The target is 50S ribosomal protein L21 from Rickettsia, a component of the large ribosomal subunit, and the sequence used may represent just one domain. The site is a largely β-strand surface with adjoining loops, mixing hydrophobic and charged side chains. The binder is a 125-residue nanobody, numbered sequentially rather than by an antibody scheme. Every structure and binding outcome here is computed, and none has been tested experimentally.

Target: MFAVVKCGSKDYKVSAGDVIDVEKLDRTVGSVIKLDQVLLRSSGKKLEIGYPAVKGLVVEASIVEHFKDRKILVFKKKRRKNYRRKNGHRQNLTKIKIIKI

Starting binder: QVQLQESGGGTVQPGGSLKLSCSAAPEISSSIYFMGWFRQAPGQEREFVAGIFWASGSAYYADSVKGRFTISRDNAMNAVYLQMNSVKAEDTAVYYCAALLRGETYRSYDDFKYWGQGTQVTVSS

Computed backbone of the complex, before any changes:
Amino acid sequence: MFAVVKCGSKDYKVSAGDVIDVEKLDRTVGSVIKLDQVLLRSSGKKLEIGYPAVKGLVVEASIVEHFKDRKILVFKKKRRKNYRRKNGHRQNLTKIKIIKI
Amino acid sequence: QVQLQESGGGTVQPGGSLKLSCSAAPEISSSIYFMGWFRQAPGQEREFVAGIFWASGSAYYADSVKGRFTISRDNAMNAVYLQMNSVKAEDTAVYYCAALLRGETYRSYDDFKYWGQGTQVTVSS
């Protein structure tokens, strides 16, 4: 049993109990939120699909923490000039726990 | 006129593989939003197997087939395929292709307008 939710610019496949990292949400840690952009929900035999979202469906989640993603650093296996390019755009992220789908 | 046509059904031994195909008629092919596979065993309700959003290619699976079945699409042929691997006796069913067109909103697959006529898959030991 799972749902697909749009949060920010991305879609996430989730089941109850999942912990996922989404684009930053302006909500306090510990609060419960409702994600209402449910694109698809599969409950075994039933399938619900919306365009863009299934009306009246929400996914409940709790805010676990806010953080910035880790930037991947390029290893110096050979001598190269250090960066001249835009290095690492870190996204602000929010970790949420899926309560109910 | 047939708007979705399944093919590839047949008999396969447990642990074997089979590939199903579904082609969309030109009348609907430019408007496809989502295509998927459903199945119905004797005495049971039709159930979702796998589906794919047409534009993104994002695919989703019922838990009972995840890791064993793969859905894919061919935009040029307006077709979807279901690769069935490691098949089990429980996979025996009539497999139906279905499509959802852009601008349609459904709460249940019962509201889909476009269904194929089904292809039998039999897993026999």
């Amino acid at each position: 049993m799972f749902a697909v939710v749009k949060c920010g610019s991305k879609d996430y496949k989730v089941s109850a109990g999942d912990v996922i990292d989404v684009e930053k949400l302006d909500r306090t840690v510990g609060s419960v939120i409702k994600l209402d952009q449910v694109l698809l929900r599969s409950s075994g035999k039933k399938l619900e699909i919306g365009y863009p979202a299934v009306k009246g469906l929400v996914v409940e989640a709790s805010i676990v923490e806010h953080f910035k993603d880790r930037k991947i650093l390029v290893f110096k296996k050979k001598r190269r000039k250090n960066y001249r390019r835009k290095n690492g755009h870190r996204q602000n992220l929010t970790k949420i726990k899926i309560i109910k789908i | 006129q047939v708007q979705l046509q399944e093919s590839g059904g047949g008999t396969v031994q447990p642990g074997g593989s089979l590939k199903l195909s579904c082609s969309a008629a030109p009348e609907i092919s430019s408007s496809i939003y989502f295509m998927g596979w459903f199945r119905q065993a004797p005495g049971q309700e039709r159930e979702f197997v796998a589906g794919i959003f047409w534009a993104s290619g994002s695919a989703y699976y019922a838990d009972s087939v995840k890791g064993r079945f793969t859905i894919s699409r061919d935009n040029a042929m307006n077709a979807v395929y279901l690769q069935m691997n490691s098949v089990k006796a429980e996979d025996t069913a009539v497999y139906y292709c279905a499509a959802l067109l852009r601008g349609e909103t459904y709460r249940s697959y019962d509201d889909f307008k476009y269904w194929g006529q089904g292809t039998q898959v039999t897993v026999s030991s």

In the starting model, the binder's Phe34, Phe38, Phe48, Phe53 and Leu100 cover a hydrophobic patch formed by target Leu40, Leu47 and Ile49. Its CDR3 makes backbone hydrogen bonds to target Leu47 and Ile49, while its Tyr33 meets target Tyr51. All substitutions are in the binder, and each mutant is built on and compared with the current lead, initially this design.

The mutant with Tyr33→Asn, Phe53→Leu and Gly103→Lys is predicted to engage the target less strongly. In CDR1, Asn33 still meets target Tyr51 and adds a hydrogen bond to the backbone of target Gly50. In CDR2, Leu53 trades target Leu40 and Ile49 for Leu39, while CDR3 position 103 stays peripheral. Losing aromatic surface may be the cost, but the substitutions cannot be separated.

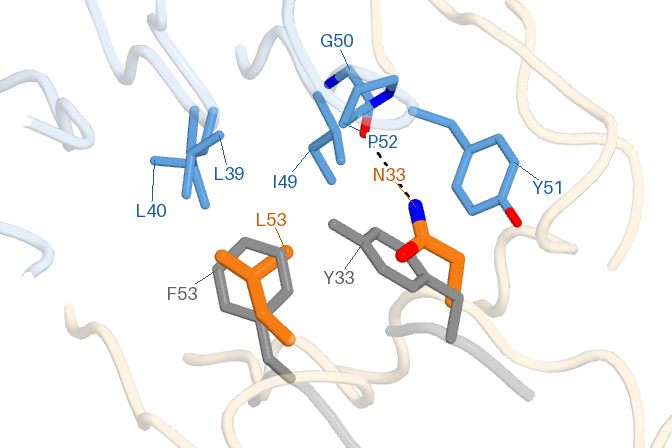
Tyr33→Asn and Phe53→Leu near target Leu39, Leu40 and Ile49 to Pro52, with old side chains gray, new ones orange and target residues blue. Only one of the repeated predictions is pictured each time, with dashes for its possible hydrogen bonds; only those that persist from model to model count as bonds in the text.

For Tyr109→Phe in CDR3, the predicted consequence is no real difference. The backbone hydrogen bond to target Leu47 gives way to side-chain contact with target Lys45, Lys46 and Leu47, and binder Asp63 gains a salt bridge to target Lys13. These changes may offset one another, and the current lead stays.

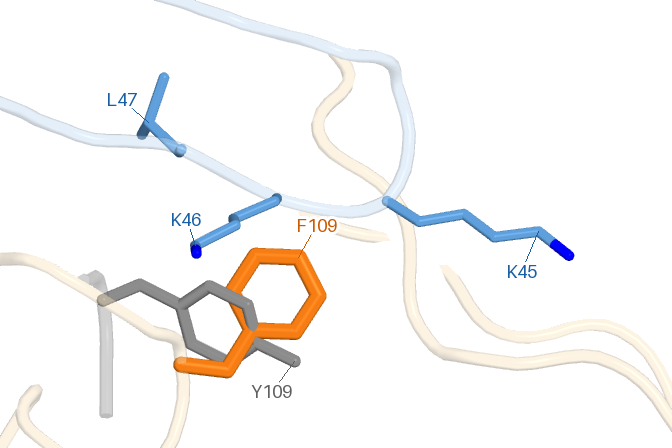
Tyr109→Phe beside target Lys45, Lys46 and Leu47.

With Tyr33→Leu, the modelled binder ends up binding worse. Leucine still touches target Tyr51, and binder Thr105 even gains contact with target Val54, so the contacts alone do not explain the drop. Perhaps a flat ring suits this spot better than a branched chain.

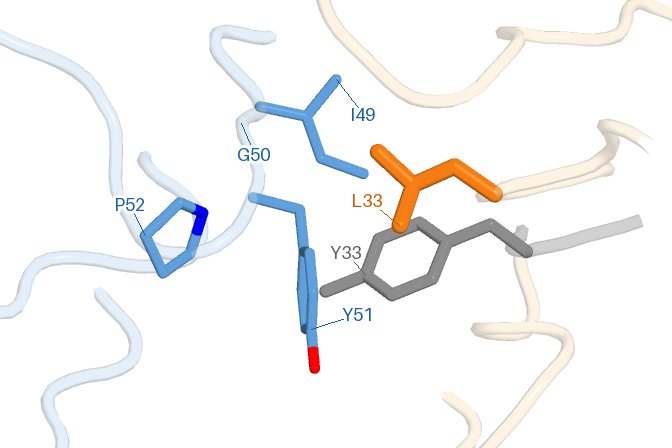
Tyr33→Leu near target Ile49, Gly50, Tyr51 and Pro52.

Together, Phe34→Leu, Leu100→Ile, Glu104→Asp and Tyr106→Phe are predicted to disfavor complex formation severely. The binder can no longer be placed reliably, leaving no new contacts to inspect. Its Phe34 and Leu100 sit on the hydrophobic patch, Tyr106 bonds to the backbone of target Ile49, and Glu104 only grazes target Tyr51, so there are several suspects.

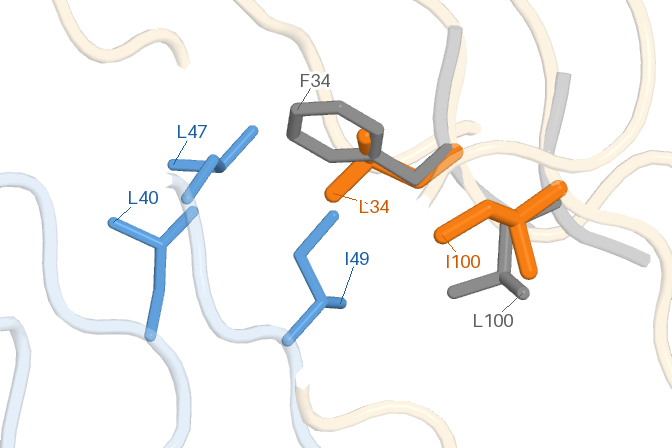
Phe34→Leu and Leu100→Ile with target Leu40, Leu47 and Ile49.

With Phe34→Leu alone, the predicted interaction loses a great deal of strength. Again no dependable binding mode emerges, so this substitution is enough to account for the previous result. The CDR1 phenylalanine spans target Leu40, Leu47 and Ile49, and leucine, though hydrophobic, is probably too small to bridge them.

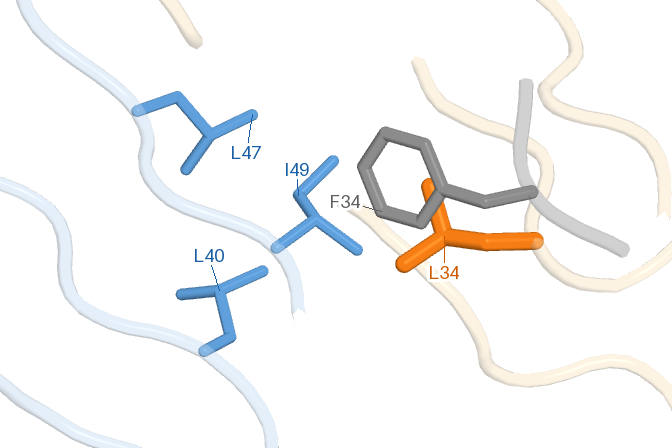
Phe34→Leu with target Leu40, Leu47 and Ile49.

According to the model, Leu100→Ile likely enhances binding greatly. Both side chains touch target Ile49, and the gains appear further along CDR3: Glu104 makes a backbone hydrogen bond with target Tyr51, and Thr105 settles against target Gly50 and Val54. Isoleucine's β-branch favors an extended backbone and may set the loop up to follow the target strand. This mutant becomes the current lead.

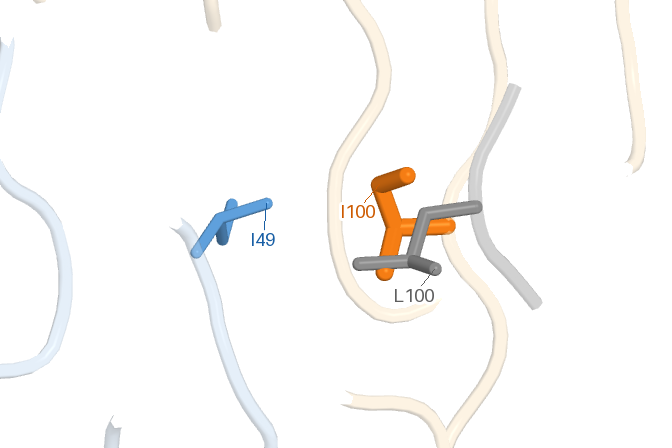
Leu100→Ile beside target Ile49.

The mutant with Arg102→Lys, Arg107→His and Tyr109→His, all in CDR3, is predicted to engage the target more strongly. Lys102 keeps the contact with target Tyr51. His107 hydrogen-bonds to target Glu48, giving up the arginine's salt bridge there and its contacts with target Lys55 and Leu57, but also removing a positive charge near target Arg41. His109 stays against target Lys46 and adds hydrogen bonds to the backbone of target Leu47. Less repulsion and better strand pairing could both contribute, and all three substitutions are carried forward.

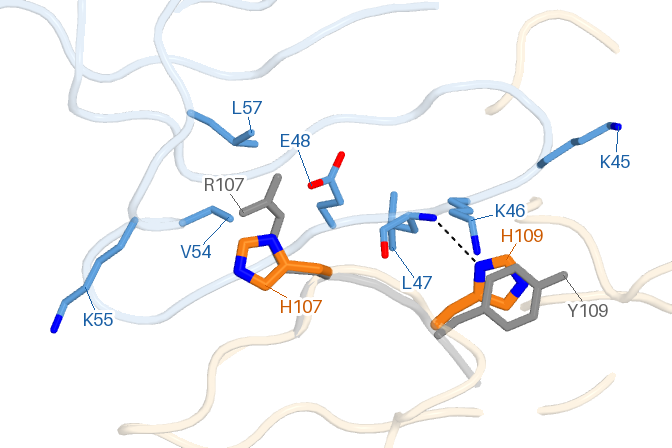
Arg107→His and Tyr109→His near target Lys45 to Glu48, Val54, Lys55 and Leu57.

For Tyr60→Pro, Gly103→Ala and Ser108→Phe, the computed consequence is a large loss. In CDR2, Pro60 retains target Phe2 and Val4 but loses Lys13. In CDR3, Ala103 makes no lasting contact, and Phe108 shifts from target Lys46 to Glu48. Binder Ser56 and Ser58 gain hydrogen bonds to target Asp11, but Tyr33 leaves target Ile49 and Gly50, and Glu104 loses its backbone bond. The binder seems to tilt toward CDR2, perhaps because proline distorts its strand.

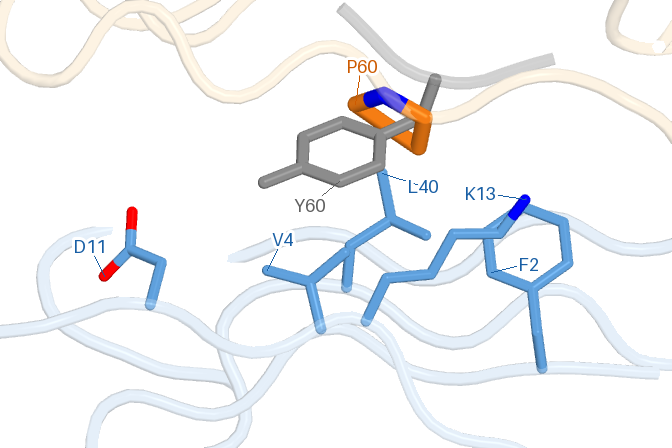
Tyr60→Pro near target Phe2, Val4, Asp11, Lys13 and Leu40.

As for Tyr33→Lys, Lys102→Ile, Tyr106→Leu and His107→Lys, predicted binding ends up far worse, with no trustworthy placement. In the current lead, binder Tyr33 lies across target Ile49, Gly50 and Tyr51 and hydrogen-bonds to the Gly50 backbone, a role a flexible lysine would struggle to fill. The other positions meet target Tyr51, Ile49 and Glu48 respectively, so any could share the blame.

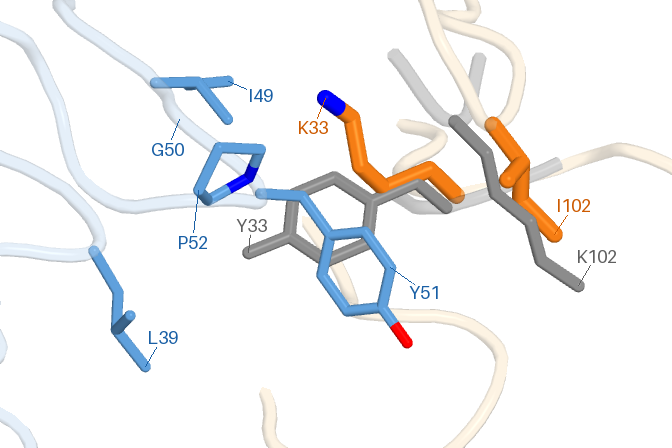
Tyr33→Lys and Lys102→Ile near target Leu39 and Ile49 to Pro52.

Combining Tyr33→Glu, Phe53→Tyr and Phe112→Tyr is expected to disfavor complex formation strongly. Glu33 keeps only target Tyr51, and Tyr53 only target Leu40. In CDR3, Tyr112 stays on target Ile49 and gains a hydrogen bond to the backbone of target Leu47, while binder His109 loses its bonds there. New framework contacts with target Lys45 do not compensate, suggesting that this hydrophobic face takes poorly to added polarity.

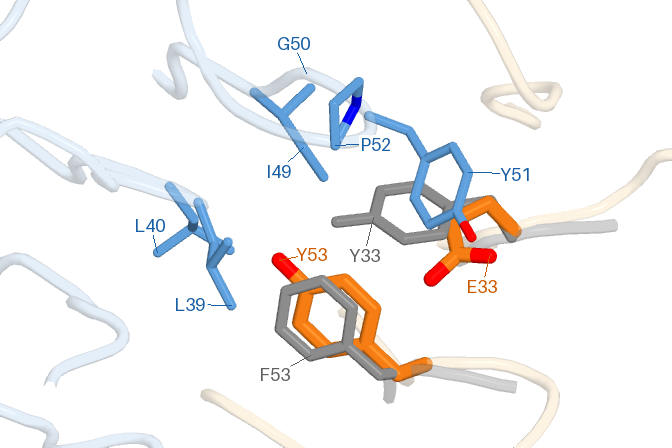
Tyr33→Glu and Phe53→Tyr near target Leu39, Leu40 and Ile49 to Pro52.

With Tyr33→Arg, the modelled interaction weakens sharply. Arginine preserves the hydrogen bond to target Gly50 and the contact with Tyr51, but no longer rests against Ile49 and Gly50, and binder Thr105 leaves target Val54. A new salt bridge from binder Glu47 to target Lys45 does not make up for this. The tyrosine's value seems to lie in its shape more than its hydrogen bond.

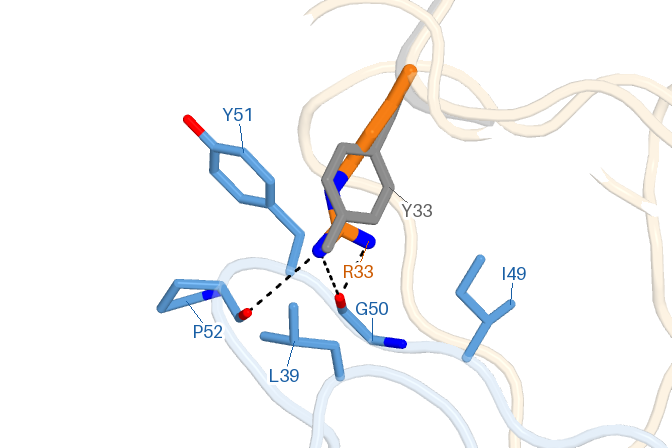
Tyr33→Arg near target Leu39 and Ile49 to Pro52.

The model indicates that Ile32→Leu, Phe34→Trp, Ser58→Ala and Ile100→Val together likely enhance binding. Positions 32 and 58 make no persistent target contact before or after. Trp34 spans the same target Leu40, Leu47 and Ile49, and Val100 remains β-branched and on target Ile49, although binder Phe53 loses that residue. A larger ring beside a smaller neighbor may fill the patch more snugly, but no substitution is isolated. All four enter the current lead.

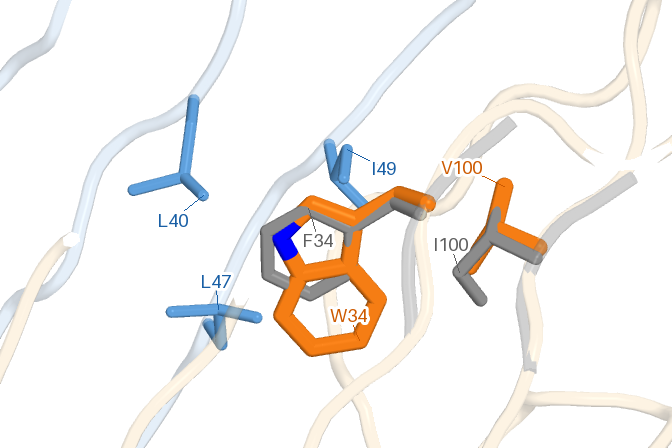
Phe34→Trp and Ile100→Val with target Leu40, Leu47 and Ile49.

The mutant with Tyr33→Lys, Tyr60→Gly and Tyr106→Gly is predicted to engage the target far less strongly, and its position on the target is uncertain. It removes the rings that cover target Ile49 to Tyr51 and target Phe2, Val4 and Lys13. Glycine at 106 may also loosen the backbone that pairs with target Ile49.

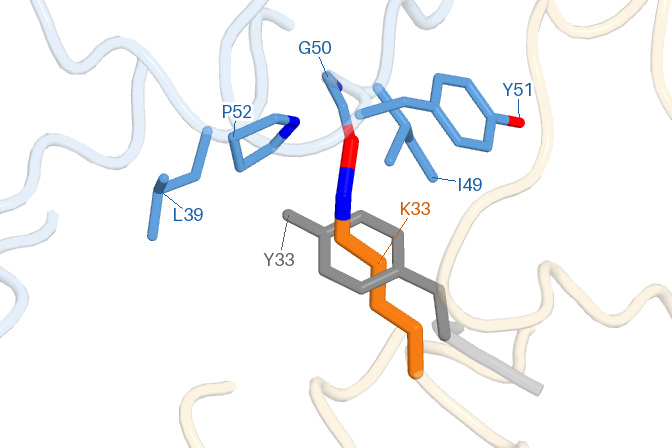
Tyr33→Lys near target Leu39 and Ile49 to Pro52.

For Phe53→Arg, Glu104→Ser, Thr105→Val and Ser108→Glu, the predicted result is a large loss. Arg53 abandons target Leu39 and Leu40 for a salt bridge with Asp11, and binder Trp34 also loses target Leu40. Ser104 keeps the backbone bond to target Tyr51, but Val105 loses target Val54, and Glu108 leaves target Lys46 to brush Leu47. Uncovering the hydrophobic patch plausibly costs more than an exposed salt bridge returns.

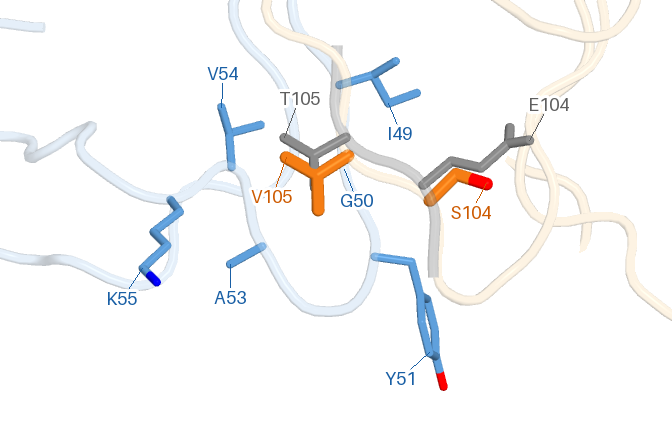
Thr105→Val and Glu104→Ser near target Ile49 to Tyr51 and Ala53 to Lys55.

With Tyr33→Ser, Phe53→Trp and Leu101→Tyr, the binder is expected to end up binding far worse. Ser33 retains only target Tyr51, and Tyr101 in CDR3 loses the leucine's marginal contact with it. Trp53 adds target Ile49 to Leu39 and Leu40, but binder Trp34 loses target Leu40. The tryptophans may crowd each other, though the missing ring at 33 could suffice.

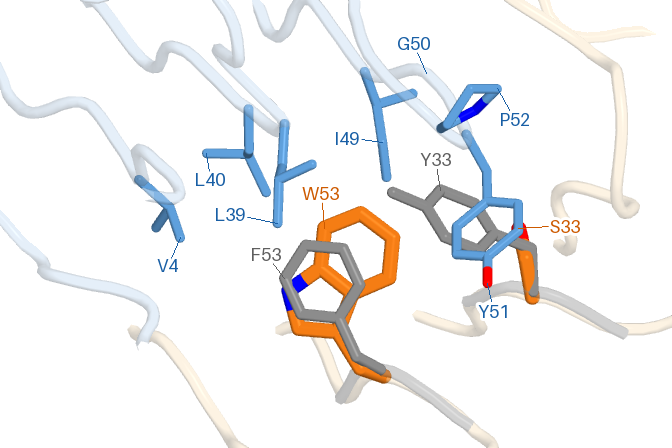
Phe53→Trp and Tyr33→Ser near target Val4, Leu39, Leu40 and Ile49 to Pro52.

On its own, Tyr33→Thr is predicted to disfavor complex formation. Threonine touches target Tyr51 but loses Ile49, Gly50 and the hydrogen bond. Binder Thr105 also leaves target Gly50 and Val54, although His107 gains a bond to the backbone of target Lys55. The tyrosine may therefore help seat CDR3 as well as making its own contacts.

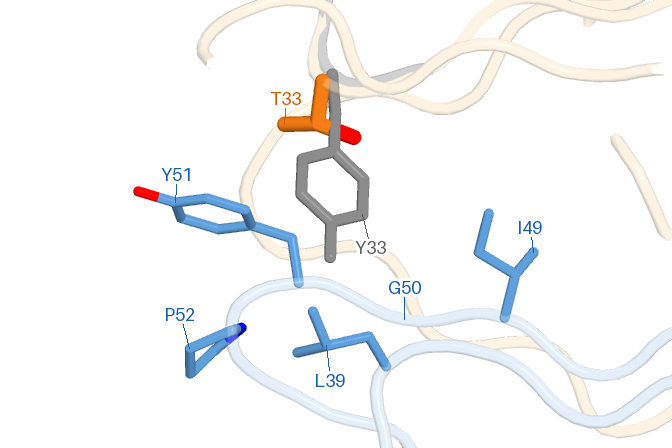
Tyr33→Thr near target Leu39 and Ile49 to Pro52.

The best design overall carries Ile32→Leu, Phe34→Trp, Ser58→Ala, Leu100→Val, Arg102→Lys, Arg107→His and Tyr109→His. It is predicted to bind far better than the start, with a confidently modelled interface.

Final binder: QVQLQESGGGTVQPGGSLKLSCSAAPEISSSLYWMGWFRQAPGQEREFVAGIFWASGAAYYADSVKGRFTISRDNAMNAVYLQMNSVKAEDTAVYYCAAVLKGETYHSHDDFKYWGQGTQVTVSS

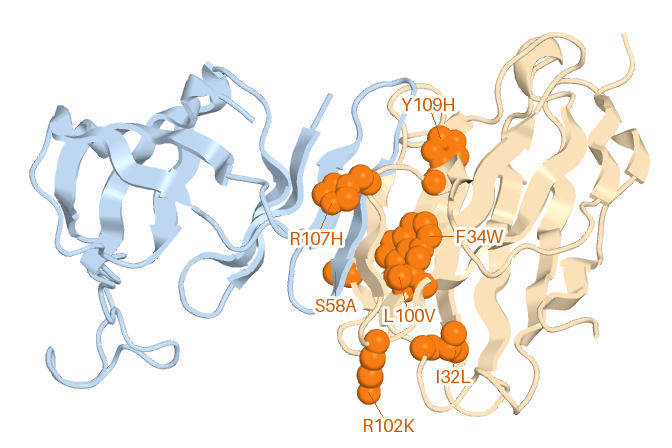
The whole final complex, with the target pale blue, the binder pale orange and side chains that differ from the start as orange spheres.

The predictions favor a binder that covers target Leu40, Leu47 and Ile49 with aromatic rings and runs CDR3 along the backbone from target Leu47 to Tyr51. On the binder, that means phenylalanine or tryptophan at 34, a β-branched hydrophobic residue at 100, and tyrosine at 33, where every replacement tried fares worse. Backbone bonds from binder positions 104, 106 and 109 hold the loop, with Thr105 against target Gly50 and Val54. Histidines at 107 and 109 and retention of Phe53 and Tyr60 are also favored, though this evidence comes only from combined substitutions. The predictions argue against shrinking the rings at 33 and 34, putting charge over the hydrophobic patch, or trading close packing and strand pairing for peripheral salt bridges.